Researcher: The target is large ribosomal subunit protein uL22, from a candidate phyla bacterium.
Target sequence: MQAVAHTKYTRISSKKAVIVADLVRGMSIPEALNTLQFTPKKAARILYKLVHSATSNAISKIGETKLTEDDFIIKEIRVNGGPMIKRNQPRARGRAFLIRKRMSHITVVVETK
Starting antibody Fv, heavy-chain and light-chain, each numbered sequentially from its first residue: VH: EVQLVESGGGLVQPGGSLRLSCAASGFTSSYQVTHWVRQAPGKGLEWVGWIIMRLSITDYADSVKGRFTISADTSKNTAYLQMNSLRAEDTAVYYCARPHGRRYYWGQGTLVTVSS VL: DIQMTQSPSSLSASVGDRVTITCRASQDIGYHLAWYQQKPGKAPKLLIYSSDNLQSGVPSRFSGSGSGTDFTLTISSLQPEDFATYYCQQNLHFPWTFGQGTKVEIK
All structures here are computed models, and every verdict on binding comes from a computer's scoring of the modelled interface, not from a measurement. What's the likely effect of the light-chain swap histidine 32 to phenylalanine?

Modeller: Likely a gain in binding, by prediction, so this design becomes the baseline. Position 32 sits in CDR-L1. His32 packs against target Arg45; Phe32 packs against both Arg45 and Lys49. The larger aromatic ring probably covers more of the long side chains there. The whole pose also shifts, with contacts gained and lost elsewhere, so the ring may not explain everything.

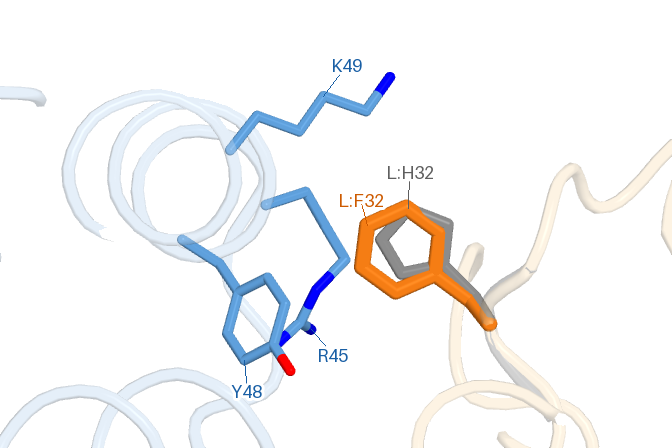
Light-chain histidine 32 to phenylalanine beside target Arg45, Tyr48 and Lys49, with the old side chain in gray, the new one in orange and the target in blue. In every panel, a dashed line is a polar contact in that particular model; the text counts only contacts that most of the models share.

Researcher: Tell me what the heavy-chain swap arginine 54 to leucine does to affinity for the target.

Modeller: It is predicted to leave affinity about unchanged, and the baseline stays. In the baseline, Arg54 in CDR-H2 only grazes target Asp22 and Leu23, and Leu54 makes no lasting contact at all. A side chain that does little at the interface probably costs little when replaced.

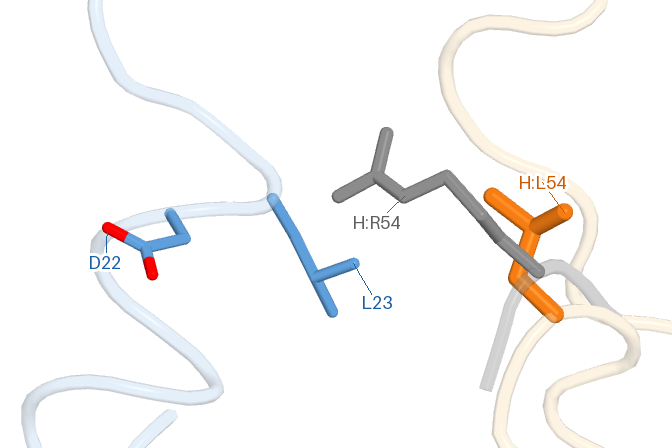
Heavy-chain arginine 54 to leucine, near target Asp22 and Leu23.

Researcher: Rank the heavy-chain swap isoleucine 52 to valine against the baseline: which binds the target more strongly?

Modeller: The baseline, by a wide predicted margin, so it stays. Ile52, in CDR-H2, packs on target Leu23. With Val52 the model no longer settles on a trustworthy placement, so there is no new contact to read. Valine is slightly smaller and may fill the greasy contact less well, but the contacts alone don't account for so large a drop.

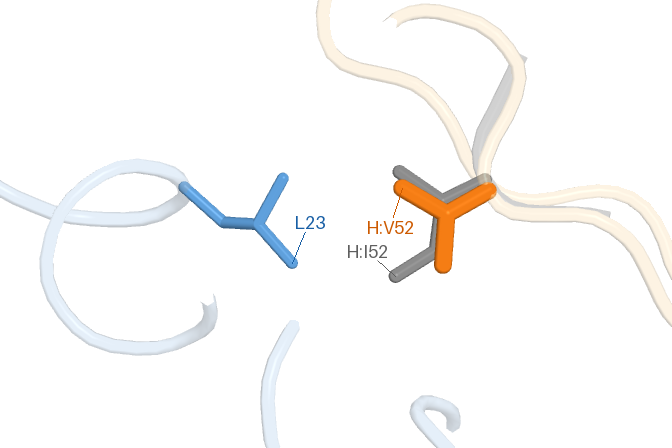
Heavy-chain isoleucine 52 to valine, laid onto the earlier design's pose, near target Leu23.

Researcher: We are deciding which designs to keep. Should the heavy-chain swap tryptophan 50 to glutamate bind worse than the baseline?

Modeller: Yes, far worse by prediction, and the baseline is kept. Trp50, also in CDR-H2, packs on target Pro40 and Lys41. Glu50 still touches Pro40 and forms a salt bridge with Lys41. On paper the charges match, but that pairing probably doesn't repay the loss of a broad aromatic surface.

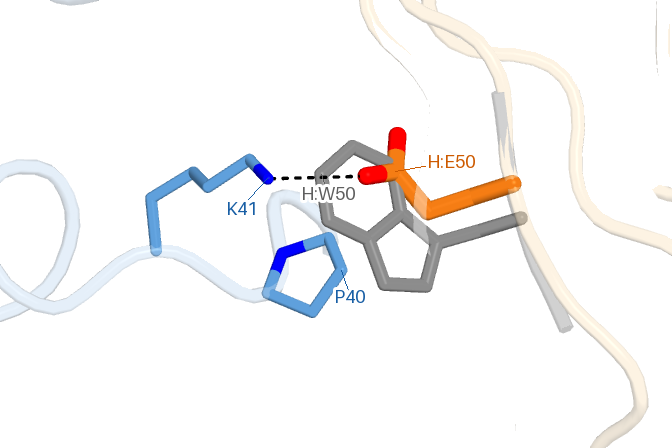
Heavy-chain tryptophan 50 to glutamate, near target Pro40 and Lys41.

Researcher: Is the heavy-chain swap valine 33 to tyrosine worth synthesizing if my goal is tighter binding?

Modeller: No, it probably binds much worse, and the baseline stands. Val33 is a compact CDR-H1 residue resting on target Thr39. Tyr33 leaves the model without a dependable pose. The likeliest reason is size: tyrosine is much bulkier and may not fit where valine does.

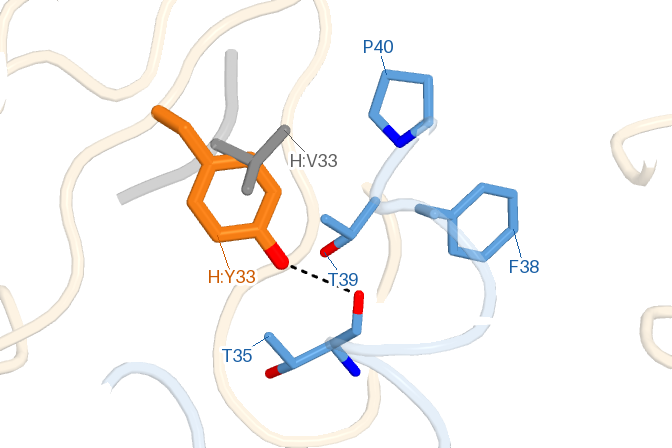
Heavy-chain valine 33 to tyrosine, near target Thr35, Phe38, Thr39 and Pro40.

Researcher: What's the likely effect of the light-chain swap tryptophan 96 to isoleucine?

Modeller: Likely no real change in predicted binding, so the baseline stays. Trp96, in CDR-L3, packs on target Phe38, Thr39 and Pro40, while Ile96 keeps only Pro40. Meanwhile heavy-chain Trp50 gains contact with Thr39, and heavy-chain Pro99 with Thr35. Those gains may offset the loss.

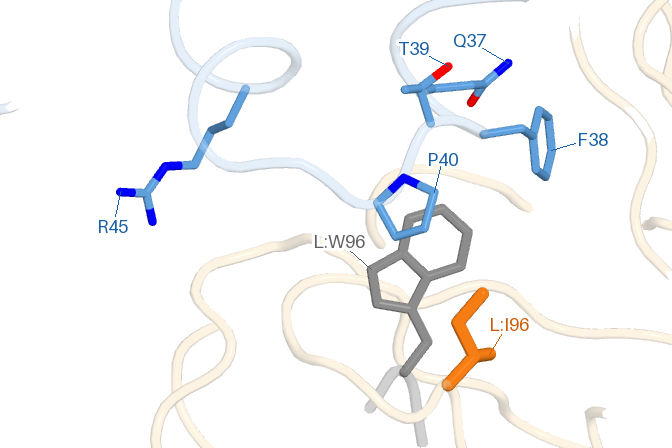
Light-chain tryptophan 96 to isoleucine, near target Gln37, Phe38, Thr39, Pro40 and Arg45.

Researcher: Tell me what the heavy-chain swap tyrosine 31 to arginine does to affinity.

Modeller: It is predicted to raise it, and this design is the new baseline. Tyr31, in CDR-H1, hydrogen-bonds to target Thr35. Arg31 instead packs on Leu23 and Met27, and its side chain hydrogen-bonds to the backbone of Arg25. Arginine's long, polar-tipped side chain can plausibly do both jobs at once. Bringing a positive charge near Arg25 looks risky, but here the bond is to that residue's backbone, not its charged end.

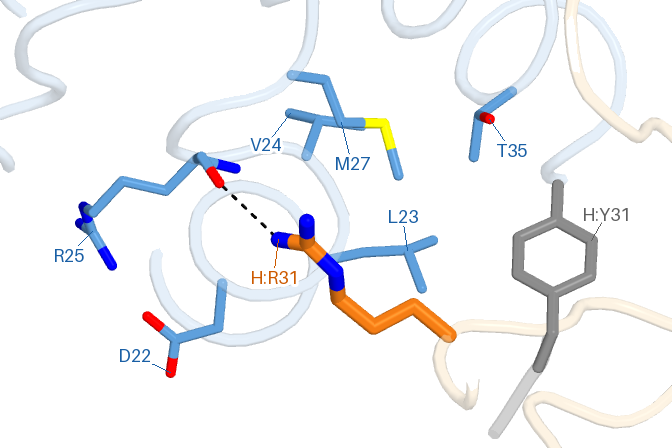
Heavy-chain tyrosine 31 to arginine, near target Asp22, Leu23, Val24, Arg25, Met27 and Thr35.

Researcher: Rank the heavy-chain swap tyrosine 104 to leucine against the baseline: which binds more strongly?

Modeller: Neither; the predictions put them about level, and the baseline is unchanged. Tyr104, in CDR-H3, packs on target Phe38, and so does Leu104. Phe38 seems to accept either hydrophobic partner, aromatic or not.

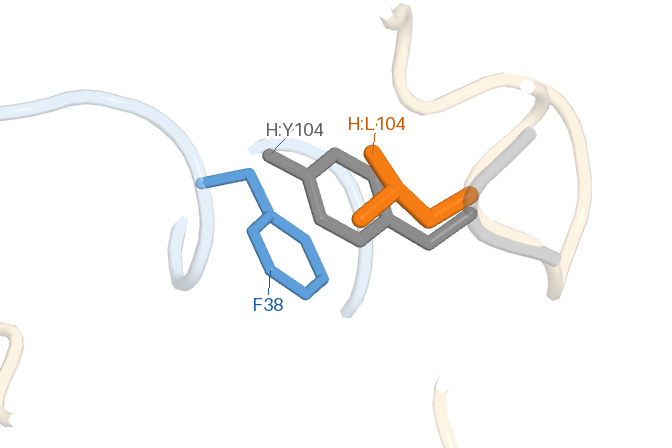
Heavy-chain tyrosine 104 to leucine, near target Phe38.

Researcher: Here two heavy-chain swaps come together: glutamine 32 to arginine and valine 33 to proline. Should this design bind worse than the baseline?

Modeller: No, about the same by prediction, so the baseline stays. Both positions are in CDR-H1. Gln32 has no steady contact in the baseline; Arg32 gains a salt bridge with target Glu31, plus a hydrogen bond and packing at Thr35. Val33 packs on Leu23, whereas Pro33 packs on Phe38. Contacts by heavy-chain Ile57 and Pro99 disappear, which may cancel the gains. The two swaps can't be judged separately.

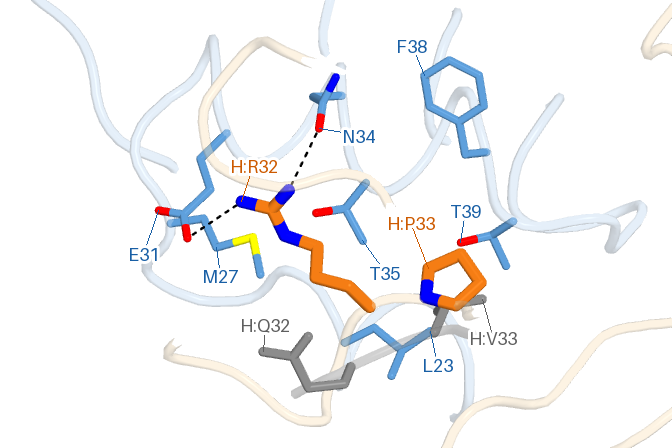
Heavy-chain glutamine 32 to arginine and valine 33 to proline, near target Leu23, Met27, Glu31, Asn34, Thr35, Phe38 and Thr39.

Researcher: Is the heavy-chain swap arginine 54 to lysine worth synthesizing for tighter binding?

Modeller: Probably not; predicted binding looks unchanged, and so is the baseline. Arg54 just brushes target Asp22, and Lys54 has no steady contact. Keeping the positive charge gives about the same result as removing it with leucine did, so charge here seems to matter little.

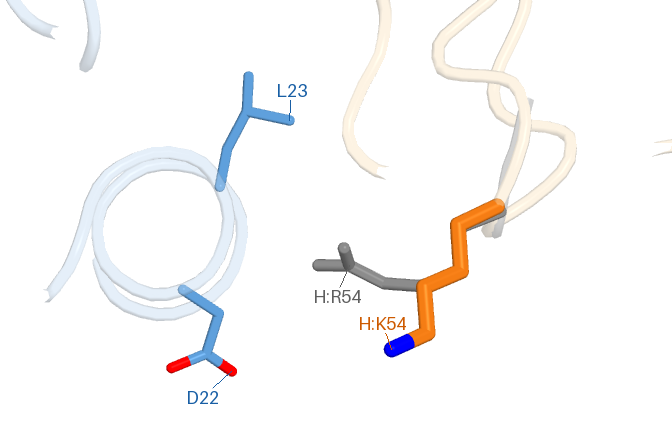
Heavy-chain arginine 54 to lysine, near target Asp22 and Leu23.

Researcher: What's the likely effect of two heavy-chain swaps made together, arginine 31 to lysine and proline 99 to leucine?

Modeller: Likely a large loss in predicted binding; the baseline stays. Arg31 packs on target Leu23 and Met27 and bonds to the backbone of Arg25, while Lys31 makes only faint contact in that area. In CDR-H3, Pro99 packs on Asn34, Thr35 and Phe38; Leu99 loses Phe38. The backbone hydrogen bonds from heavy-chain Gly101 and Arg103 to Asn34 vanish too. Either swap, or both, could be responsible.

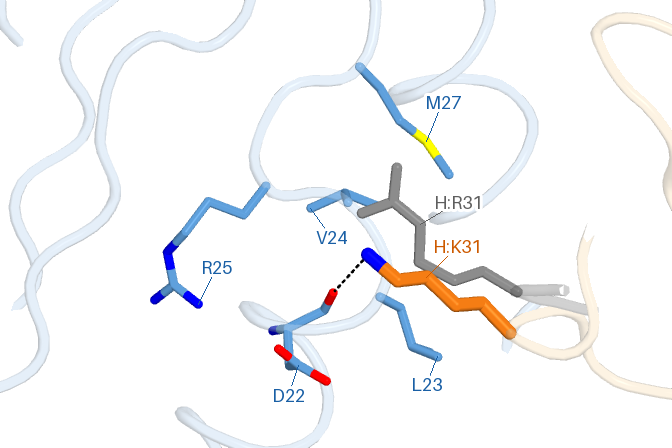
Heavy-chain arginine 31 to lysine, near target Asp22, Leu23, Val24, Arg25 and Met27.

Researcher: Tell me what another heavy-chain pair, valine 33 to alanine with leucine 55 to phenylalanine, does to affinity.

Modeller: The pair is predicted to raise it, and this design becomes the baseline. Val33 packs on target Leu23, while Ala33 only skims Phe38 and Pro40. In CDR-H2, Leu55 lightly touches Ile19, while Phe55 packs on Ile19 and Leu23. The larger hydrophobic ring probably helps cover that greasy patch, but the share due to each swap is unknown. Heavy-chain Gln32 also gains a hydrogen bond and packing at Thr35.

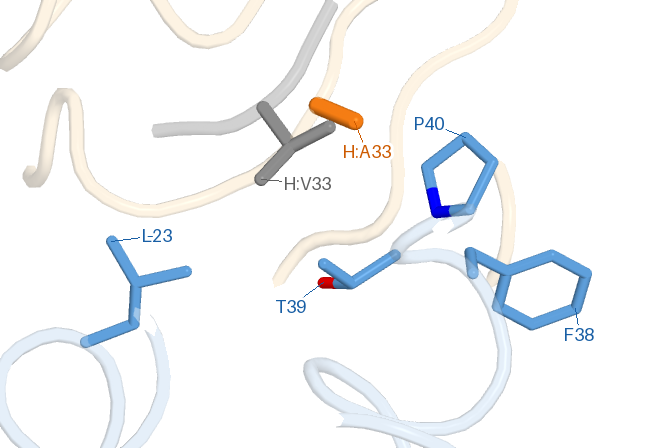
Heavy-chain valine 33 to alanine, near target Leu23, Phe38, Thr39 and Pro40.

Researcher: Rank the design with heavy-chain glycine 101 to asparagine and light-chain tryptophan 96 to arginine against the baseline.

Modeller: The baseline is predicted to bind far more strongly, and it stays. Gly101, in CDR-H3, makes a backbone hydrogen bond to target Asn34; Asn101 barely meets that residue. Trp96 packs on Phe38, Thr39 and Pro40, and Arg96 keeps only Pro40. Isoleucine at 96 also kept only Pro40 without a predicted penalty, so that lost packing alone is a poor explanation. The pair leaves the cause open.

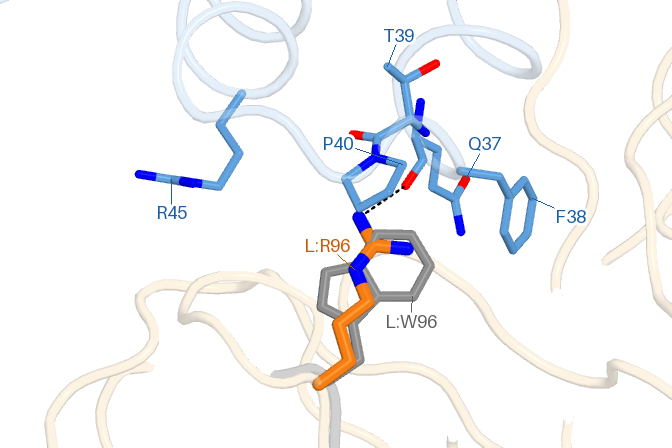
Light-chain tryptophan 96 to arginine, near target Gln37, Phe38, Thr39, Pro40 and Arg45.

Researcher: Should the light-chain swap tyrosine 31 to lysine bind worse than the baseline?

Modeller: No, about the same by prediction, with the baseline unchanged. Tyr31, in CDR-L1, packs on target Tyr48 and Lys49; Lys31 has no steady contact. A loss might be expected from that, and the contacts don't show why none appears.

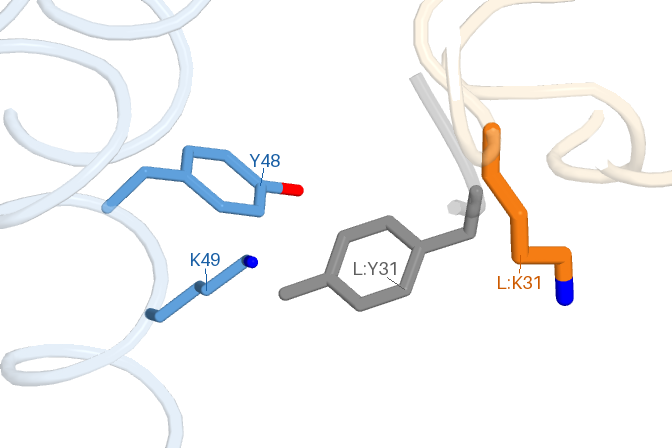
Light-chain tyrosine 31 to lysine, near target Tyr48 and Lys49.

Researcher: Is the heavy-chain swap arginine 31 to tyrosine worth synthesizing for tighter binding?

Modeller: No, it probably binds far worse, so the baseline stays. Arg31 packs on target Leu23 and Met27, and its side chain hydrogen-bonds to the backbone of Leu23 and Arg25. Tyr31 keeps only the packing on Leu23. Losing those polar contacts is the likely cost.

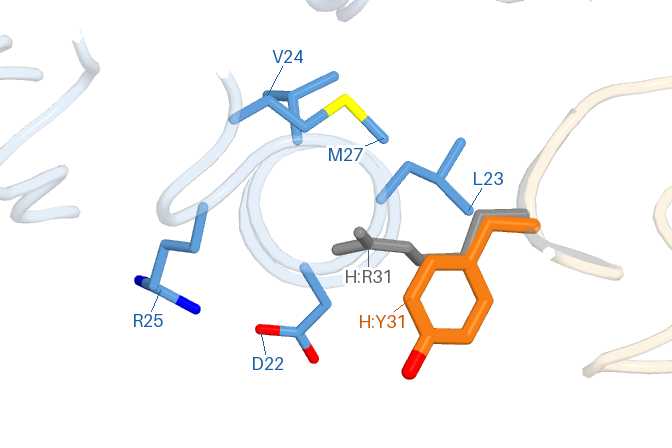
Heavy-chain arginine 31 to tyrosine, near target Asp22, Leu23, Val24, Arg25 and Met27.

Researcher: What's the likely effect of the light-chain swap phenylalanine 94 to tyrosine?

Modeller: Likely no real change in predicted binding, and the baseline holds. Phe94, in CDR-L3, packs on target Pro40, and Tyr94 touches it only weakly. The two side chains are similar aromatics, and heavy-chain Pro99 gains packing on Asn34, which may compensate.

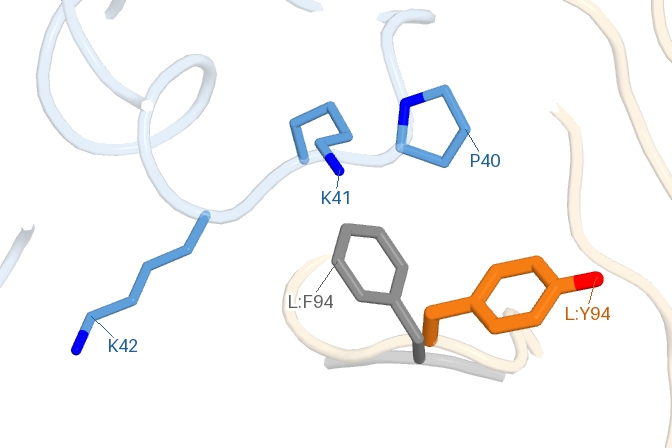
Light-chain phenylalanine 94 to tyrosine, near target Pro40, Lys41 and Lys42.

Researcher: And heavy-chain isoleucine 52 to asparagine together with light-chain asparagine 91 to alanine: what does that do to affinity?

Modeller: It is predicted to lower it greatly, leaving the baseline in place. Ile52 packs on target Leu23. In CDR-L3, Asn91 hydrogen-bonds through its side chain to the backbone of Gln37 and through its own backbone to Arg45. Neither replacement gets a reliable pose. Polar asparagine is a poor match for Leu23, and alanine lacks the side chain for the Gln37 bond, but the pair can't divide the blame.

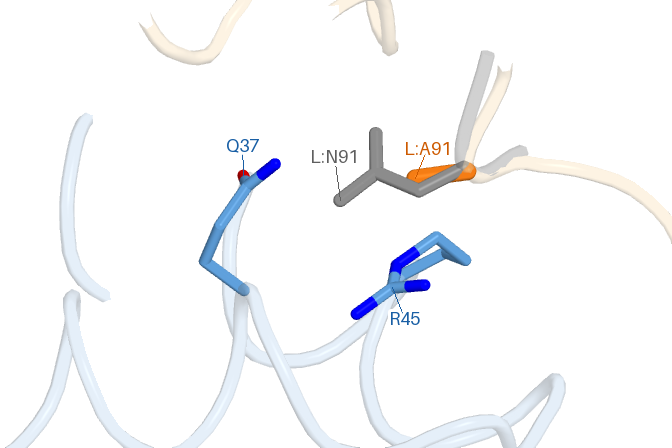
Light-chain asparagine 91 to alanine, near target Gln37 and Arg45.

Researcher: Which design is the overall best?

Modeller: The current baseline, predicted to bind far better than the start. It carries light-chain Phe32 and heavy-chain Arg31, Ala33 and Phe55.
Final antibody Fv, heavy-chain and light-chain: VH: EVQLVESGGGLVQPGGSLRLSCAASGFTSSRQATHWVRQAPGKGLEWVGWIIMRFSITDYADSVKGRFTISADTSKNTAYLQMNSLRAEDTAVYYCARPHGRRYYWGQGTLVTVSS VL: DIQMTQSPSSLSASVGDRVTITCRASQDIGYFLAWYQQKPGKAPKLLIYSSDNLQSGVPSRFSGSGSGTDFTLTISSLQPEDFATYYCQQNLHFPWTFGQGTKVEIK

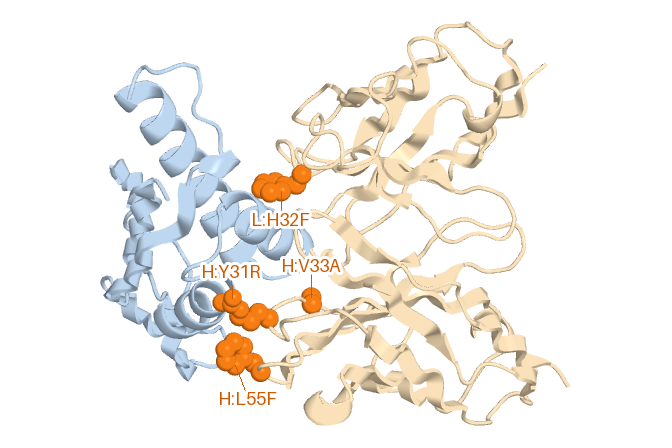
The whole final complex, with the target in pale blue, the binder in pale orange and the side chains that differ from the start as orange spheres.

Researcher: So what does this target want from a binder?

Modeller: The predictions favor hydrophobic cover over target Ile19 and Leu23. Keep isoleucine at heavy-chain 52, since even valine is costly. Phenylalanine at 55 looks useful, though it was tried only alongside Ala33. At heavy-chain 31, arginine beats tyrosine in both directions of the swap, packing on Leu23 and Met27 while reaching exposed backbone. Lysine looks like a poor substitute, but it was tested only with a change at 99.

Over Pro40 and Lys41, keep the broad tryptophan at heavy-chain 50; glutamate's salt bridge doesn't rescue it. Keep heavy-chain 33 compact and avoid tyrosine there. Near Arg45, Tyr48 and Lys49, phenylalanine at light-chain 32 is favored over histidine.

Some positions look forgiving: heavy-chain 54 and 104, and light-chain 31 and 94, for the swaps tried. Light-chain 96 accepts isoleucine, but arginine there, paired with asparagine at heavy-chain 101, goes badly. Treat both of those with caution, along with light-chain 91, until they are tested singly. More broadly, a new charge pair or an extra contact is no guarantee of tighter predicted binding.